# A helical minibinder against Mediator subunit 28

The starting design is an 86-residue minibinder that lays two helices along a largely helical surface of its target, Mediator of RNA polymerase II transcription subunit 28 from Trichoplax.

Target sequence, possibly a single domain: MSENLIDQLEDNLKDCVNCIGKKLGEEDLKVVTDKFIECSQRVEDYFLKYGITQNKVKNITYGDVAQLKDELERKELLLKRNLDKLTEYQSTLDQLHQQDLTKWKE

Starting binder sequence: MSKIEKEIEEYEELLEELLELLKINIELLKELMKNIIERNKADDEEKEEIDKKIDELVEKMLSILKDIKKVAKDMFKVIKKIQKNQ

The predicted pose of the binder on its target:
Amino acid sequence: MSENLIDQLEDNLKDCVNCIGKKLGEEDLKVVTDKFIECSQRVEDYFLKYGITQNKVKNITYGDVAQLKDELERKELLLKRNLDKLTEYQSTLDQLHQQDLTKWKE
Amino acid sequence: MSKIEKEIEEYEELLEELLELLKINIELLKELMKNIIERNKADDEEKEEIDKKIDELVEKMLSILKDIKKVAKDMFKVIKKIQKNQ
């Protein structure tokens, strides 16, 4: 079906060329010209619509990779937060240890 | 790059070429129509020069149509590749 659009475009162009020798009025020339333009627009619409659909498929595929990257980044942030807490606990334990040492000397 | 991403990219390049060819052909048709109208008003001497212009425009339009057919054929081939890989 869609391959027939190119055949229609060719036929409409041939109709425009055939008008040259027929001494048609301006109204008749406009009809033939508009038919070619309309057929050209249908060819454009067909291929544009297909392209839009394929861009949606491409964006969905890339969206999955981006989602995985976001999840990895979030897990890395959580790990960093836990490491910071462990460092803070270590510091608190060191302070308590120093307080115990000071009490023994008094 | 995945195989389907390359095929979609190829499709987009062909689409850009097709749209440009269609645009150029419409502009040539408008110029042809203008010359046909002018021919109807012209005297015999003017008609001869206008007919040379018309012949040139027709030759260009037929050449562009040949290019349109080639690009469209290539686009249908890419569509079939994409459909097979989906």

The binder's two ends sit near the target's aromatic residues Y46, F47 and Y50. The middle of helix 1 crosses target T33, F36 and I37, while helix 2 runs along target I6, L13, V17 and I20. All structures and binding outcomes here are computed, not measured.

Each step edits the working design, meaning the best design so far, and is compared with it. Edits carry forward only where stated.

## The aromatic patch and helix 2

Step 1. Can you say whether I79M, near the end of helix 2, raises binding?

Prediction: It does in the model, and I79M enters the working design. Isoleucine rests against target Y50, whereas methionine also reaches target Y46. Its longer, flexible chain probably fits these rings better. Elsewhere, binder E12 gains a hydrogen bond to target N55.

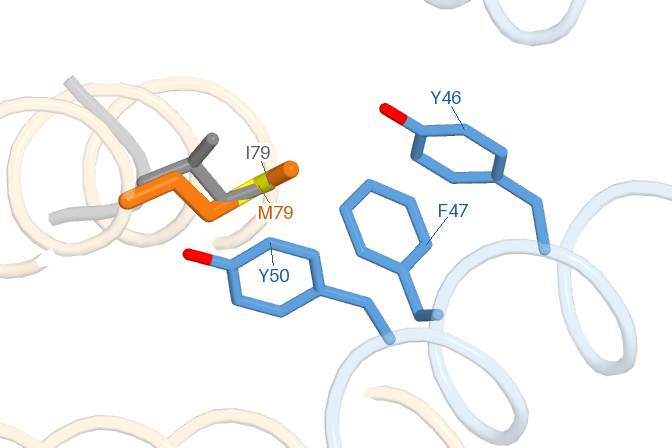
I79M beside target Y46, F47 and Y50, with the old side chain gray, the new one orange and target residues blue. Throughout, dashed lines are the polar contacts of just the one model drawn; the text goes by what most predictions agree on, which may be fewer bonds.

Step 2. Is the M61Y variant, edited in helix 2, predicted to bind more strongly?

Prediction: No, it is expected to bind far more weakly. Binder M61 lies against target L13, and with tyrosine there the binder cannot be placed reliably. A rigid ring with a polar tip may not fit this space.

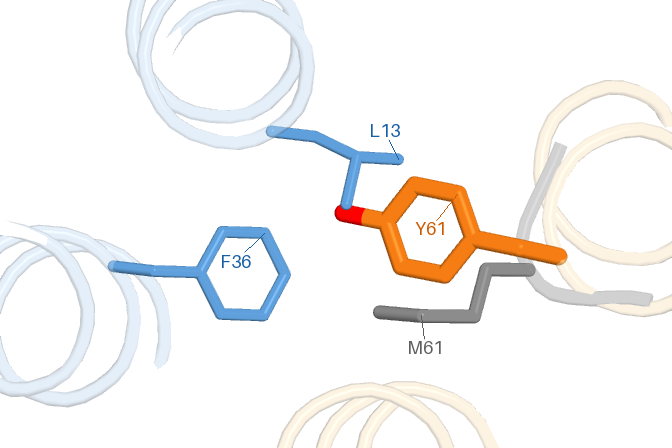
M61Y overlaid on the earlier pose, with target L13 and F36.

Step 3. Does Y11F, in helix 1, help or hurt?

Prediction: It hurts modelled binding badly. Both rings contact target F47, Y50 and G51, but only tyrosine has the hydroxyl that hydrogen-bonds to the backbone of F47. Without it the binder shifts, suggesting that this bond fixes the helix's position.

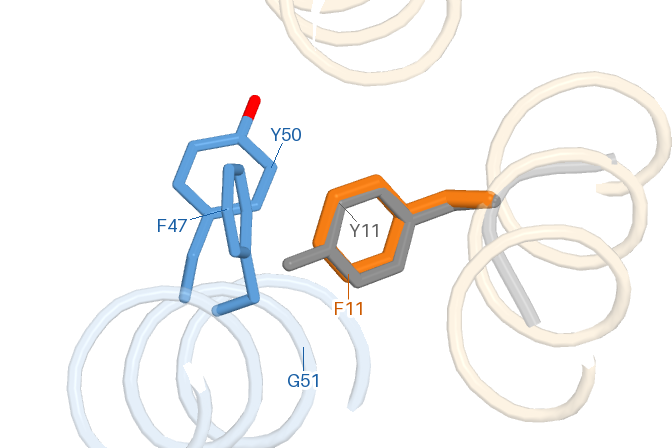
Y11F in the new pose, with target F47, Y50 and G51.

Step 4. What is your call on V58F, in helix 2: keep, cut or indifferent?

Prediction: Cut; computed binding worsens sharply. Valine meets target V17, while the phenylalanine variant has no dependable placement. Both side chains are hydrophobic, so size is the likely problem.

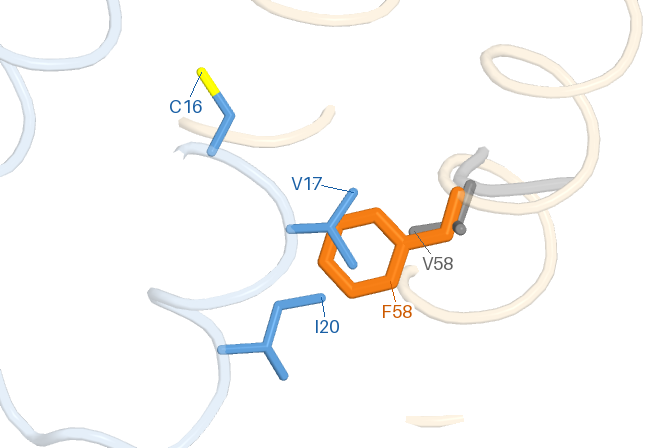
V58F overlaid on the earlier pose, with target C16, V17 and I20.

Step 5. Does K69R, further along helix 2, raise binding?

Prediction: It doesn't; it greatly lowers predicted binding. Lysine forms a salt bridge with target E10. Arginine keeps it, adds another to target D7 and touches target I6. Other contacts rearrange: binder R39, M61 and L62 gain partners, while binder A72, F76 and M79 lose target I6, E3 and Y46, respectively. This mixed exchange does not clearly explain so large a drop.

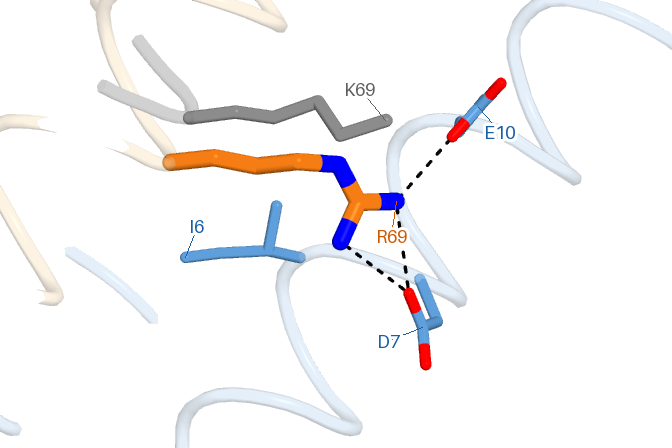
K69R with target I6, D7 and E10.

## Helix 1 and the tip of helix 2

Step 6. Is the variant combining L18F and L29K in helix 1 with M79G in helix 2 predicted to bind more strongly?

Prediction: No, it appears far weaker in the model, with no trustworthy bound arrangement. Beforehand, binder L18 covers target F47, binder L29 sits among target C16, T33 and F36, and binder M79 spans target Y46 and Y50. Added bulk, added charge and a missing side chain could each do harm, and this step cannot separate them.

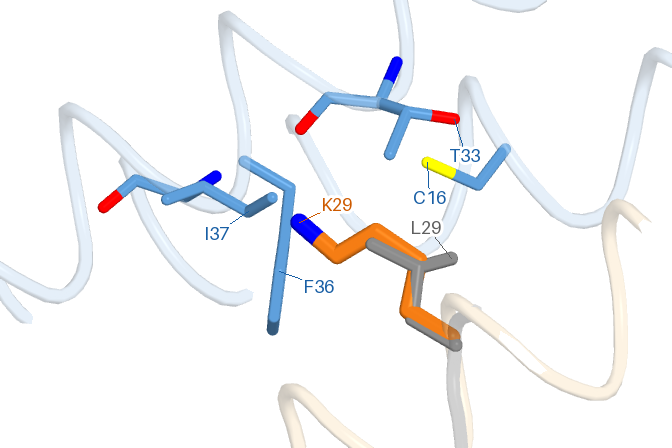
L29K from the combined variant, overlaid on the earlier pose, with target C16, T33, F36 and I37.

Step 7. Does L29K alone help or hurt?

Prediction: It severely hurts expected binding. Leucine's fit against target C16, T33 and F36 again gives way to an uncertain placement, probably because burying a charge in this mostly nonpolar site is costly. This edit could account for step 6, though that does not clear the other two.

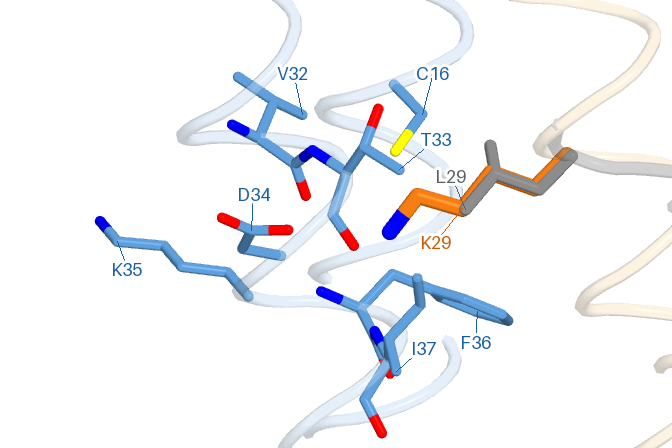
L29K alone, overlaid on the earlier pose, with target residues including C16, T33 and F36.

Step 8. Keep, cut or indifferent: how do you call I26W, in the middle of helix 1?

Prediction: Cut; modelled binding is much worse. Isoleucine contacts target I37 and S40. Tryptophan meets target S40, E44, K85 and Y89, with a backbone hydrogen bond to Y89. However, the binder moves, its L29 loses target C16 and T33, and its E12 approaches the like-charged target E71. The large ring seems to win its contacts by displacing more useful ones.

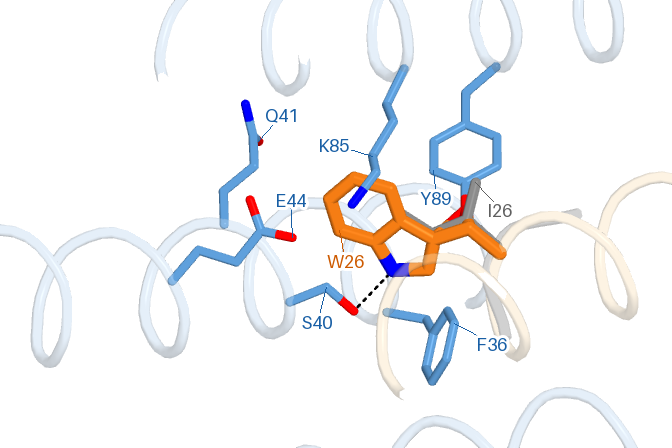
I26W in the new pose, with target residues including S40, E44, K85 and Y89.

Step 9. Would you say that E12L in helix 1, with M79I and I82A in helix 2, raises binding?

Prediction: It doesn't; computed binding falls steeply. Binder position 12 trades its hydrogen bond to target N55 for contact with target L68. Binder I79 still meets the aromatic patch, but A82 only grazes the target where isoleucine leaned on target Q54. Undoing step 1 plausibly contributes, although each edit's share is unknown.

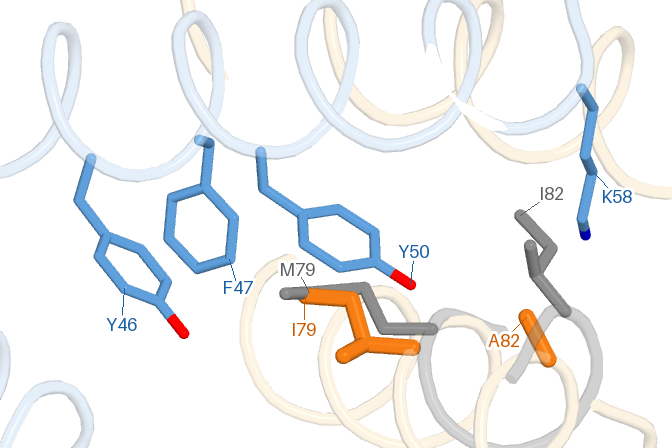
M79I and I82A in the new pose, with target Y46, F47, Y50 and K58.

## Around target F36 and C16

Step 10. Is the N25E variant, edited in helix 1, predicted to bind more strongly?

Prediction: Yes, it is expected to bind more strongly, and N25E joins the working design. Asparagine only brushes target L13 and F36, whereas glutamate settles against F36. Neighboring binder I26 also gains F36 while losing target S40. Glutamate's extra methylene may give the ring more surface to rest on.

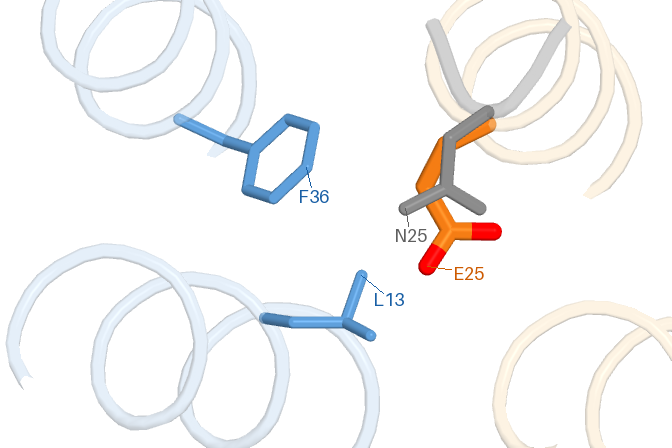
N25E with target L13 and F36.

Step 11. At the same position, does E25D help or hurt?

Prediction: It hurts predicted binding greatly. Aspartate still contacts target F36, but binder I26 leaves that ring and returns to target S40. Since the charge is unchanged, and asparagine is also shorter than glutamate, length seems to matter. The modest contact changes leave the size of the loss unexplained.

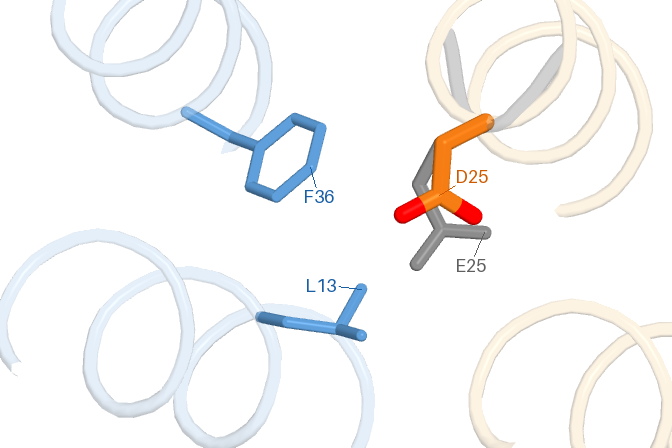
E25D with target L13 and F36.

Step 12. What is your call on M33I, later in helix 1: keep, cut or indifferent?

Prediction: Cut; expected binding is far poorer. Methionine reaches target C16 and L29. Isoleucine instead meets target Y89 and L93 in an altered pose, and binder I37 loses target E26 and L29. A shorter, branched side chain apparently cannot reproduce methionine's fit.

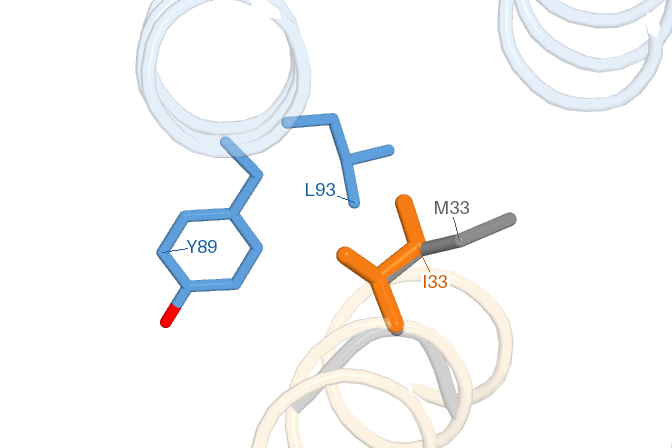
M33I in the new pose, with target Y89 and L93.

## The face around target L13 and the interface edges

Step 13. Do E16V in helix 1 and L62W and L65M in helix 2 together raise binding?

Prediction: They do in the model, and all three enter the working design. Binder L62 has no lasting target contact, but tryptophan spreads across target E10, L13, K14 and V17. Binder M65 keeps leucine's partners, target E10 and L13, and adds target L9. Binder position 16, previously free, now skims target L78. The pose adjusts, and binder E12 gains a salt bridge to target K58. Broader coverage of the target helix is a plausible cause, but no edit is isolated.

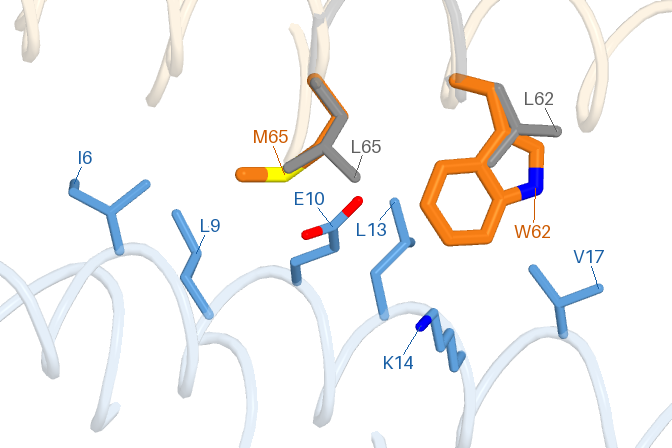
L62W and L65M in the new pose, with target I6, L9, E10, L13, K14 and V17.

Step 14. Is the variant with I8Q and I37A in helix 1 and M79I in helix 2 predicted to bind more strongly?

Prediction: No, it is modelled as weaker. Binder position 8 exchanges packing against target Q54 and K58 for a hydrogen bond to K58. Binder A37 loses target E26 and scarcely reaches target L29, while binder I79 swaps target Y46 for F47. The binder also shifts. Reduced packing may be responsible, though the blame cannot be divided.

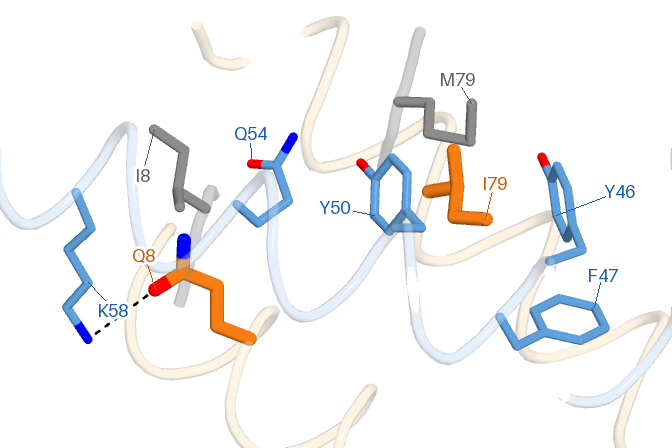
M79I and I8Q with target Y46, F47, Y50, Q54 and K58.

Step 15. Do I26T and I36L in helix 1, with M65Q in helix 2, help or hurt?

Prediction: Neither; computed binding is about the same, so the working design stands. Binder T26 keeps target I37 but loses F36, and binder Q65 keeps target E10 and L13 but loses L9. Binder L36 retains target I20 and L29 and adds C19. Each edit may be mild, or their effects may cancel.

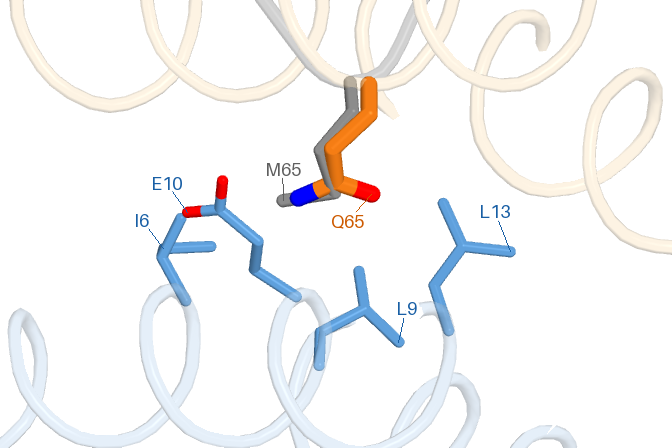
M65Q with target I6, L9, E10 and L13.

Step 16. Keep, cut or indifferent: where does E49R, early in helix 2, fall?

Prediction: Indifferent; predicted binding is essentially flat, and the edit is not carried forward. Glutamate has no consistent target partner, while arginine lies against target W104. That peripheral contact seems to add little.

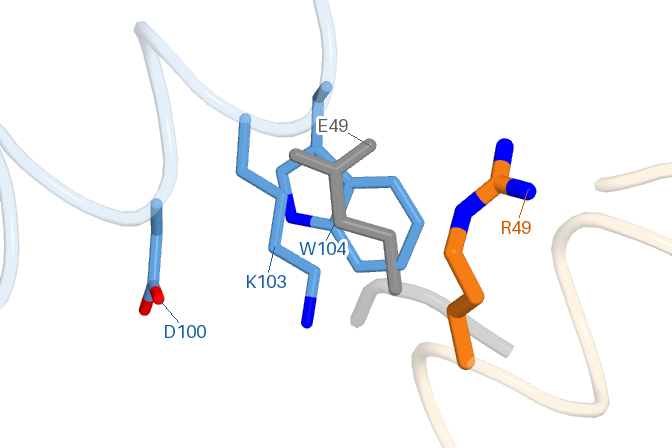
E49R with target D100, K103 and W104.

## What the target wants

The best design overall comes from step 13 and carries E16V, N25E, L62W, L65M and I79M. It is predicted to bind far better than the start, with a confidently modelled interface.

Final binder sequence: MSKIEKEIEEYEELLVELLELLKIEIELLKELMKNIIERNKADDEEKEEIDKKIDELVEKMWSIMKDIKKVAKDMFKVMKKIQKNQ

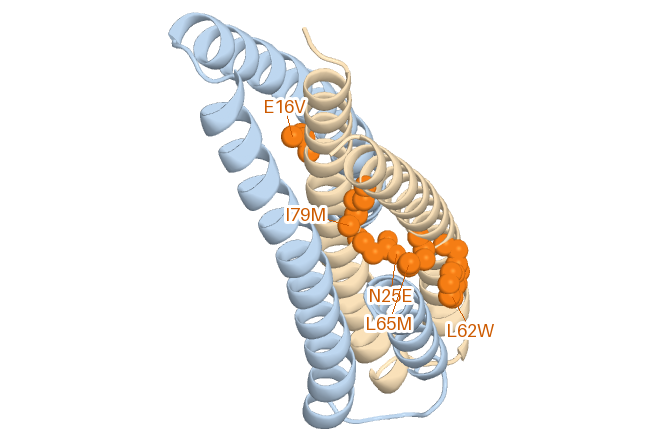
The whole final complex, with the target pale blue, the binder pale orange and side chains that differ from the start as orange spheres.

The predictions favor a long, closely fitted hydrophobic face with a few polar anchors. At the target's aromatic patch, they favor binder Y11 with its hydroxyl and a flexible M79, alongside binder L15, L18, M75 and F76. Around target C16 and F36, they favor a nonpolar L29, an unbranched M33 and the reach of E25 on the binder. Along target L9 to V17, they favor binder W62 and M65, supported only as a set with V16, and lysine over arginine at binder position 69.

They disfavor large rings at binder positions 26, 58 and 61, lysine at 29, and shorter side chains at 25 and 33. Extra contacts alone are a poor guide: an edit can touch more of the target and still weaken predicted binding, so check what happens to the rest of the interface.